The target is an ArsR family transcriptional regulator.

Target sequence: MTKKINNLIVEISNILGISATGRLILSSLVETKKRLSVPEITAEIKRSERSVRAQLKILTKLELVKKEIMITKEGRLAYQYFVPRIDGLAKSVKKEMIRRLRRLEMYMKGIGGR

Starting minibinder: QPEEVDADDREELEEDAKILFEKADEEYMKNAKSKGSSPKPAERYRRKIYKAYQQLKREVREARQ

Predicted starting complex, target first:
């Protein structure tokens, strides 16, 4: 993983308040450049499966990570996770920050309208 | 709670898997109609998904007990 990409992931994590586990997941998915299942991510970053699952839900909701169904080696269905495109991360961050700003404006309007 | 979190995750996966199988089945049936037979890779893919989907459905049912 290049220094520029690592700096980007750190900056995204700081801006959005992403946990250390979430940052490690992002770094792992970007570095591997392939799709990973929950057990594979958990093994890579040495965090609990519960923490990994919780952070993957957050990252997916923020559109920083995508999931797709795959058939495992054991013949079972499971999700795999990946970062769709690096250039798309900035768009996802911008979208989320606009959403947060609009929500703040809604709260401020309610205060002002008293 | 691992069971509640696991149960919700498995239900979501089952719903997505049903859609995946239905799409694979539709493609198989479309090809069988137009060509008289479905391509071998598509038939193999459909069977793998079907087996995996049936196993997942059983696991979800058992987890609810």
């Amino acid at each position: 993983m290049t220094k520029k990409i690592n700096n980007l992931i750190v900056e995204i994590s700081n801006i959005l308040g992403i946990s250390a586990t979430g940052r490690l997941i992002l770094s792992s998915l970007v570095e591997t450049k392939k799709r990973l299942s929950v057990p594979e991510i958990t093994a890579e970053i040495k965090r609990s499966e519960r923490s990994v699952r919780a952070q993957l839900k957050i990252l997916t909701k923020l559109e920083l990570v995508k999931k797709e169904i795959m058939i495992t080696k054991e013949g079972r269905l499971a999700y795999q996770y990946f970062v769709p495109r690096i250039d798309g991360l900035a768009k996802s961050v911008k979208k989320e920050m606009i959403r947060r700003l609009r929500r703040l404006e809604m709260y401020m309007k309610g205060i002002g309208g008293r | 709670q691992p069971e509640e979190v696991d149960a919700d995750d498995r239900e979501e996966l089952e719903e997505d898997a049903k859609i995946l199988f239905e799409k694979a089945d539709e493609e198989y049936m479309k090809n069988a109609k137009s060509k008289g037979s479905s391509p071998k890779p598509a038939e193999r893919y459909r069977r793998k998904i079907y087996k995996a989907y049936q196993q997942l459905k059983r696991e979800v049912r058992e987890a609810r007990q």

All structures and binding effects described here were predicted by computation, not measured.

The first mutant combined Pro2Phe and Val5Tyr in the binder's N-terminal loop, where neither original residue had a steady target contact. Computed binding went up, making this the template for further substitutions. Tyr5 packed against the target's Arg53, and Phe2 grazed its Arg76. The larger rings probably gave an idle loop some surface to rest on the target.

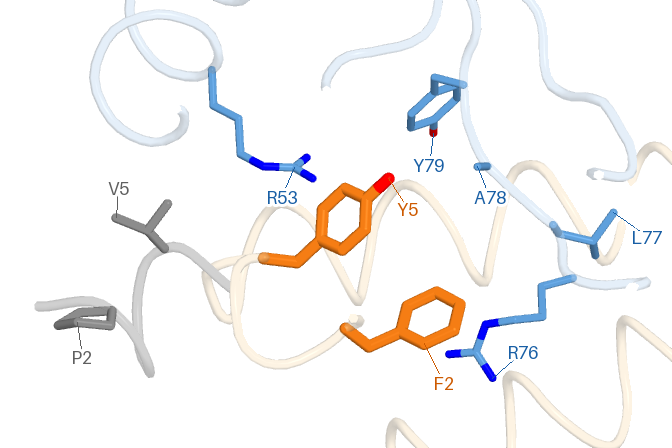
Pro2Phe and Val5Tyr near the target's Arg53 and Arg76, with old side chains gray, new ones orange and target residues blue. Here and below, any dashes link polar atoms that lie close in one sampled model; the text goes by what most predictions agree on, which may be fewer bonds.

Next came Glu4Asp, Asp6Asn and Glu12Ile. Glu4 lay against the target's like-charged Glu49, while Asp6 and Glu12 formed salt bridges with its Lys57 and Lys67, respectively. Computed binding went down. Asp4 gained a bridge to the target's Arg53, but the neutral Asn6 and Ile12 only brushed the lysines, a loss that may have outweighed the gain.

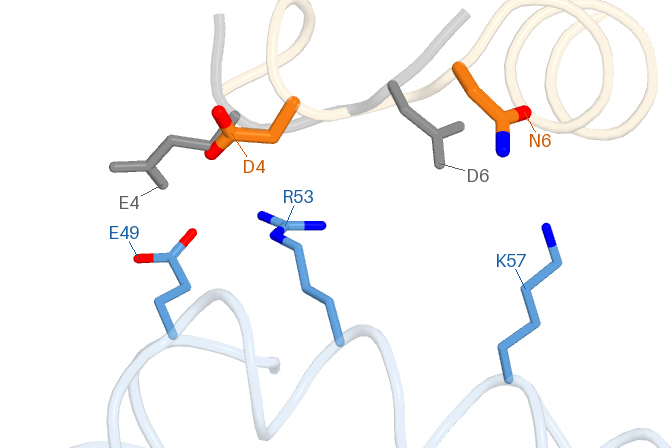
Glu4Asp and Asp6Asn beside the target's Glu49, Arg53 and Lys57.

Glu12Lys and Glu59Val replaced acids that paired with the target's Lys67 and Arg76, one on each binder helix. Computed binding fell sharply, and the complex could not be modelled reliably. Removing both attractions while setting lysine against lysine was a plausible cause.

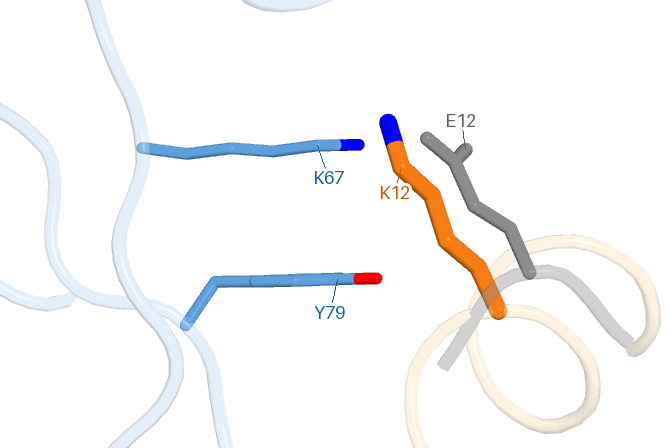
Glu12Lys laid onto the template's pose, near the target's Lys67 and Tyr79.

Ala17Leu altered a first-helix residue in light contact with the target's Ile69 and Leu77, while Glu59Leu replaced the partner of its Arg76. Computed binding dropped steeply, with no dependable binding arrangement. Leucine may have been too large at position 17, though the missing acid could also have mattered.

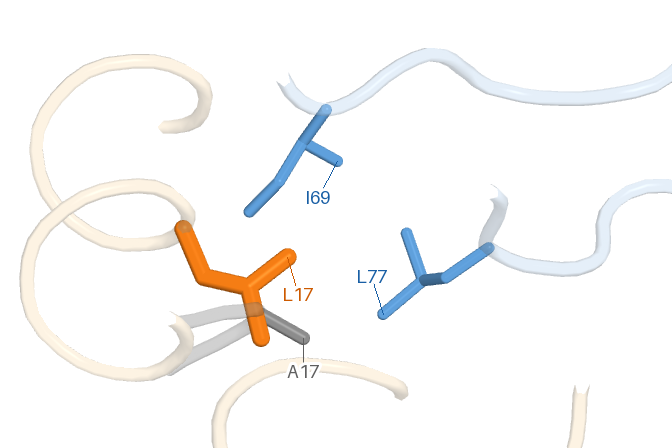
Ala17Leu near the target's Ile69 and Leu77.

Glu4Trp and Lys48Gln changed the loop acid beside the target's Glu49 and a second-helix lysine resting on its Ile71. Computed binding held about steady, and the template stayed. Trp4 lay against the target's Arg53, and Gln48 kept the Ile71 contact, which apparently needed no positive charge.

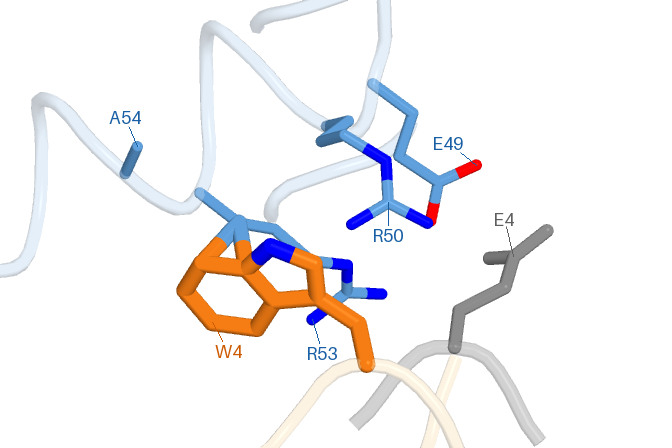
Glu4Trp near the target's Glu49 and Arg53.

In the mutant with Phe2Tyr and Leu56Ser, the old residues had only skimmed the target's Arg76 and Leu77, respectively. Computed binding went down a long way. Tyr2 had no steady contact, while Ser56 still grazed Leu77. These small differences hardly explained the drop, although serine may have weakened the binder's second helix.

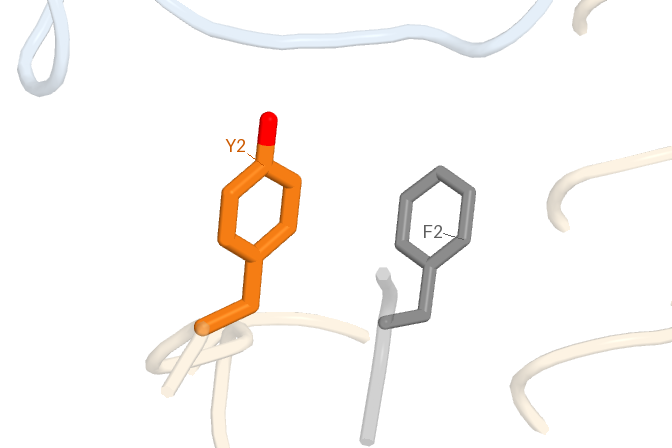
Phe2Tyr, with the old binder laid onto the new pose and no target residue close enough to draw.

Phe2Glu replaced the same ring near the target's Arg76, and Asp16Ser shortened a residue that packed on and hydrogen-bonded to its Tyr79. Computed binding fell heavily. Glu2 found no stable partner, and Ser16 kept the hydrogen bond without the packing, suggesting that the bond alone was not enough.

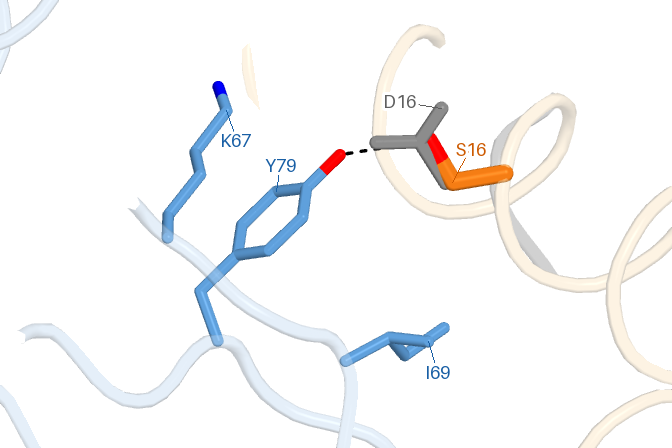
Asp16Ser near the target's Ile69 and Tyr79.

Glu4Asp returned alongside Arg47Glu. Glu4 sat against the target's Glu49, and Arg47, on the second helix, had no regular target contact. Computed binding was essentially unchanged, and neither substitution was kept. Asp4 stayed beside Glu49 and Glu47 stayed out of contact, so Glu4Asp seemed an unlikely cause of the earlier decline.

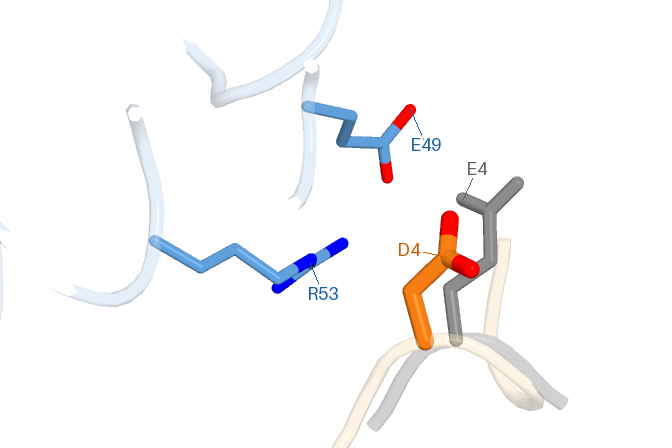
Glu4Asp beside the target's Glu49 and Arg53.

Leu13Ala and Ala52Asn changed one residue on each helix. Leu13 had packed on the target's Ile69 and Tyr79, and Ala52 on its Leu77. Computed binding rose, and this mutant became the template.

Asn52 hydrogen-bonded to the backbone of the target's Gly75 and Leu77 and packed against Ile71, Arg76 and Leu77. Its amide likely suited the exposed backbone of these strands. Ala13 still touched Tyr79 and may have allowed a closer fit, as the binder's Asp16 and Tyr45 gained packing on the target's Ile69 and Ile71, respectively. The binder's Glu59 lost its bridge to Arg76, which was evidently dispensable here.

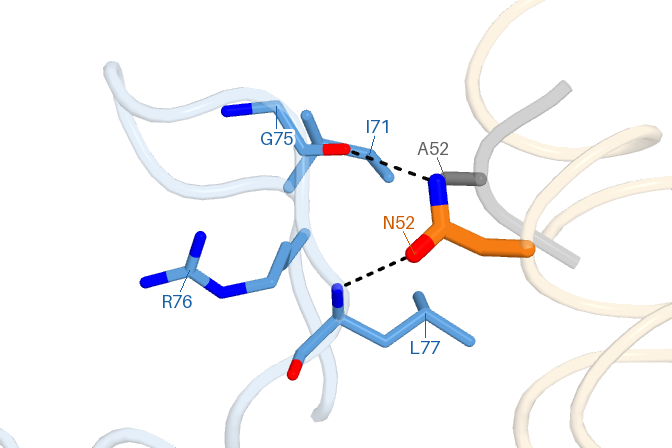
Ala52Asn among the target's Ile71, Gly75, Arg76 and Leu77.

Phe2Leu and Asn52Met followed. Phe2 now lay across the target's Leu77, Ala78 and Tyr79, and Asn52 held its backbone at Gly75 and Leu77. Computed binding dropped sharply. Leu2 reached only Leu77, while Met52 packed in place without the hydrogen bonds. Either the lost ring or the lost amide could have been responsible.

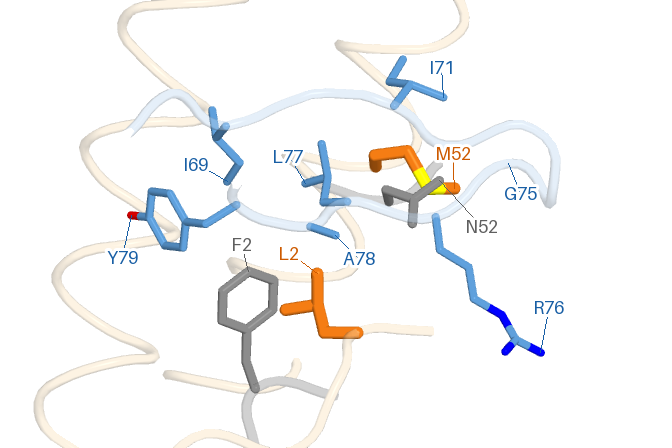
Phe2Leu and Asn52Met along the target's Gly75 to Tyr79.

Ala13Arg and Leu56Ile replaced residues that rested on the target's Tyr79 and grazed its Leu77, respectively. Computed binding went down by a wide margin. The binder shifted, both new side chains packed on Leu77, and its Asp6 lost the bridge to the target's Lys57. A long, positive arginine may have fitted poorly against this basic surface.

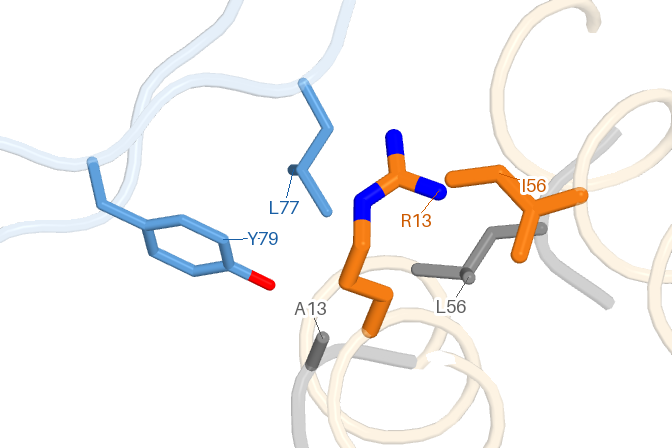
Ala13Arg and Leu56Ile near the target's Leu77 and Tyr79.

Glu4Gly removed an acid that lay near the target's Glu49 and now bridged to its Arg53, while Lys48Met changed the residue on its Ile71. Computed binding stayed about level, so the template remained. Gly4 made a backbone-to-backbone hydrogen bond with the target's Tyr79, and Met48 touched both Ile71 and Gly75. These gains perhaps just offset the lost bridge.

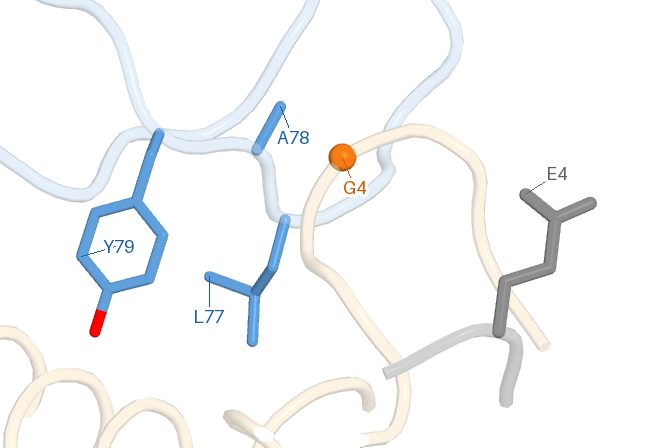
Glu4Gly near the target's Leu77, Ala78 and Tyr79, with the old binder laid onto the new pose.

Asp16Glu was paired with Leu56Ile. Asp16 packed on the target's Ile69 and Tyr79 and hydrogen-bonded to the latter, while Leu56 skimmed its Leu77. Computed binding fell steeply. Glu16 held Tyr79 but lost Ile69, and Ile56 packed on Leu77. Isoleucine had now appeared in two large drops, perhaps because its branch near the backbone suits helices less well, but it was never tested alone.

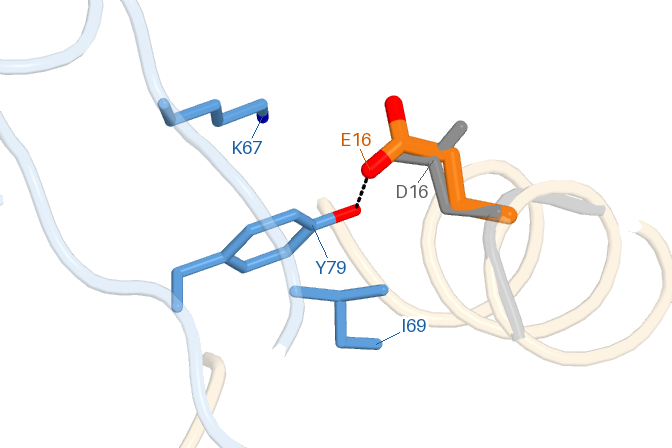
Asp16Glu near the target's Ile69 and Tyr79.

Another mutant carried Glu4Asp, Lys48Phe and Leu56Phe, at positions touching the target's Arg53, Ile71 and Leu77, respectively. Computed binding plunged, and no reliable pose emerged. Since Asp4 had been tolerated before, crowding by one or both rings on the second helix was the likelier explanation.

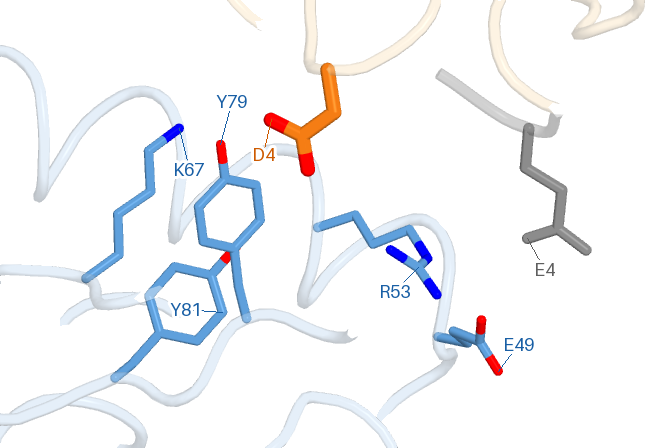
Glu4Asp laid onto the template's pose, near the target's Glu49 and Arg53.

Gln1Ser, Glu4Gly and Phe21Leu came together. Gln1 brushed the target's Arg76, Glu4 sat by its Glu49 and Arg53, and Phe21 had no steady target contact. Computed binding went up, and all three entered the template.

The backbones of Ser1 and Gly4 hydrogen-bonded to the target's Leu77 and Arg53, respectively, and the binder's Tyr5 gained a hydrogen bond to the target's Tyr81. Leu21 remained out of contact. Smaller residues may have let the loop settle closer, although Gly4 had brought no net gain in its earlier pairing.

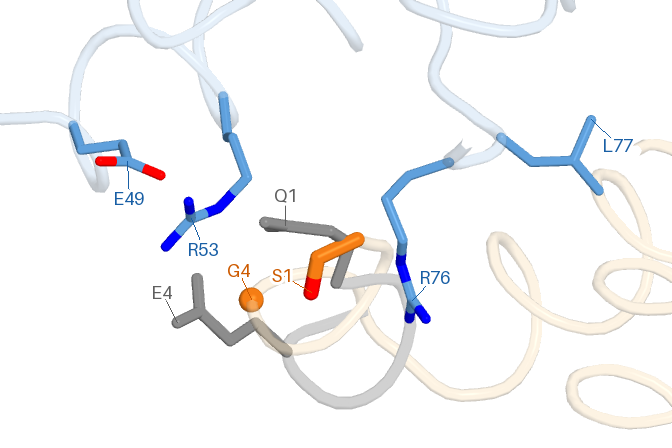
Gln1Ser and Glu4Gly near the target's Arg53, Arg76 and Leu77.

Tyr5Met and Leu20Ala came next. Tyr5 packed on the target's Arg53 and Tyr79 and hydrogen-bonded to its Tyr81, while first-helix Leu20 rested on its Ile69. Computed binding fell markedly. Met5 kept only Tyr79, the binder's Gly4 lost its bond to Arg53, and Ala20 still touched Ile69. Tyrosine's ring and hydroxyl may have anchored the loop, though the smaller alanine could have contributed to the drop.

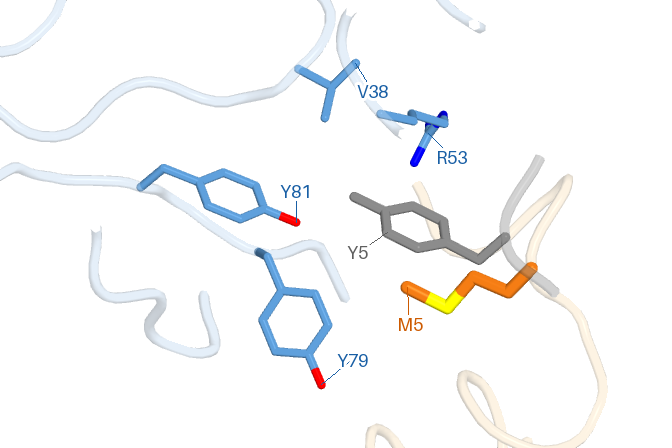
Tyr5Met near the target's Arg53, Tyr79 and Tyr81.

Asp9Glu, Glu12Gln and Gln55Glu rearranged the charges on the helices. Asp9 and Glu12 bridged to the target's Lys57 and Lys67, respectively, and Gln55 had no steady partner. Computed binding rose, giving a new template.

Glu55 formed a salt bridge with the target's Arg76. Glu9 packed on Lys57 while the binder's Asp8 took over that bridge, and Gln12 only grazed Lys67 and Tyr79. Pairing an acid with Arg76 again was a plausible source of the gain, and the Lys67 bridge proved nonessential.

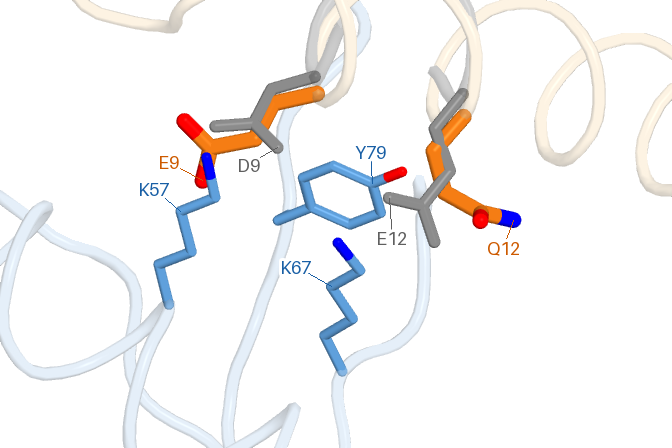
Asp9Glu and Glu12Gln near the target's Lys57, Lys67 and Tyr79.

Asp16Asn and Leu20Arg altered neighbors on the first helix that both packed on the target's Ile69, with Asp16 also engaging its Tyr79. Computed binding went down. Both new residues touched Ile69, and Asn16 kept the hydrogen bond to Tyr79 but not the packing. The added positive charge may also have suited this basic face poorly.

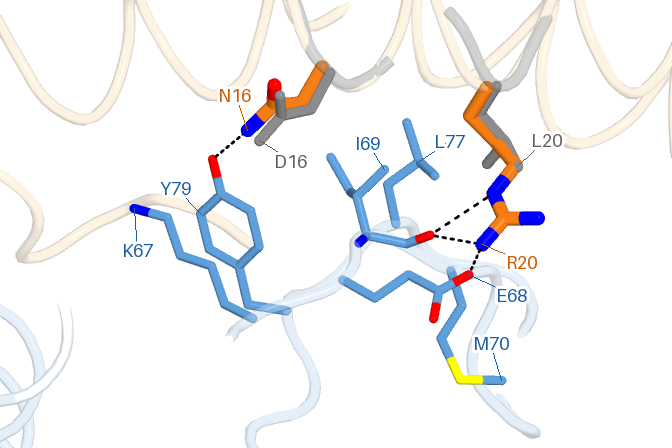
Asp16Asn and Leu20Arg near the target's Lys67, Ile69 and Tyr79.

Ala17Asp and Leu20Phe changed residues beside the target's Ile69, where Ala17 made light contact and Leu20 packed. Computed binding dropped sharply, leaving no trustworthy model of the complex. A charge against a hydrophobic patch, an oversized ring, or both may have spoiled the fit.

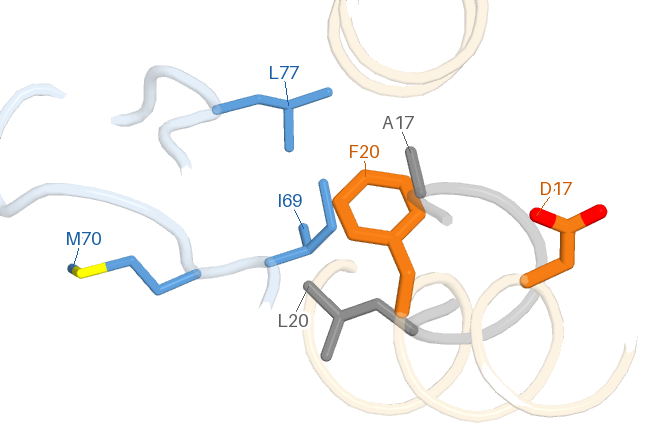
Ala17Asp and Leu20Phe near the target's Ile69 and Leu77.

The best design was therefore the template reached with Asp9Glu, Glu12Gln and Gln55Glu. It also carried Gln1Ser, Pro2Phe, Glu4Gly, Val5Tyr, Leu13Ala, Phe21Leu and Ala52Asn. Its computed binding was far above that of the starting design, and its interface was predicted with confidence.

Final sequence: SFEGYDADEREQAEEDAKILLEKADEEYMKNAKSKGSSPKPAERYRRKIYKNYQELKREVREARQ

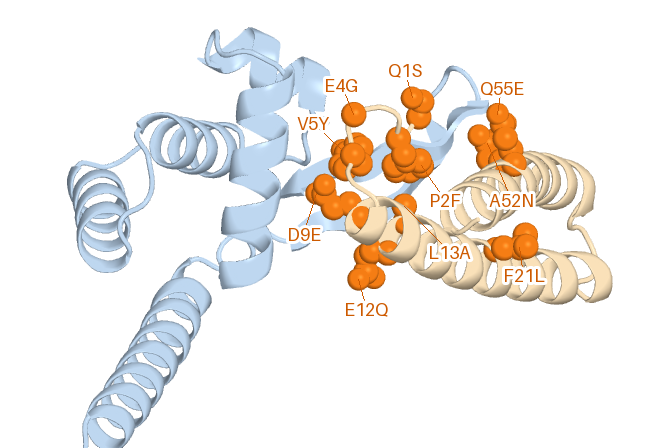
The final complex, with the target pale blue, the binder pale orange and side chains that differ from the start as orange spheres.

The predictions favored a binder that covered the target's strand residues Ile69, Ile71, Leu77 and Tyr79 and offered acids to the basic residues around them. In the binder's loop, that meant aromatic rings: Phe2 across the target's Ile69 and Leu77 to Tyr79, and Tyr5 against its Arg53, Tyr79 and Tyr81. On the first helix, it meant small alanines at 13 and 17, Asp16 both packing on and hydrogen-bonding to the target's Tyr79, and Leu20 on its Ile69. On the second, Tyr45, Lys48 and Ile49 covered the target's Ile71, while the amide of Asn52 bonded to its backbone. The binder's Asp6 and Asp8 paired with the target's Lys57, and its Glu55 with the target's Arg76.

Binder positions 4 and 47 tolerated change, as did 48 with glutamine or methionine. The predictions argued against new positive charges at 12, 13 or 20, extra bulk or charge at 17, and replacing Phe2, Tyr5, Asp16, Leu20, Asn52 or even the lightly contacting Leu56. Because every mutant combined substitutions, these preferences remained inferences about each position.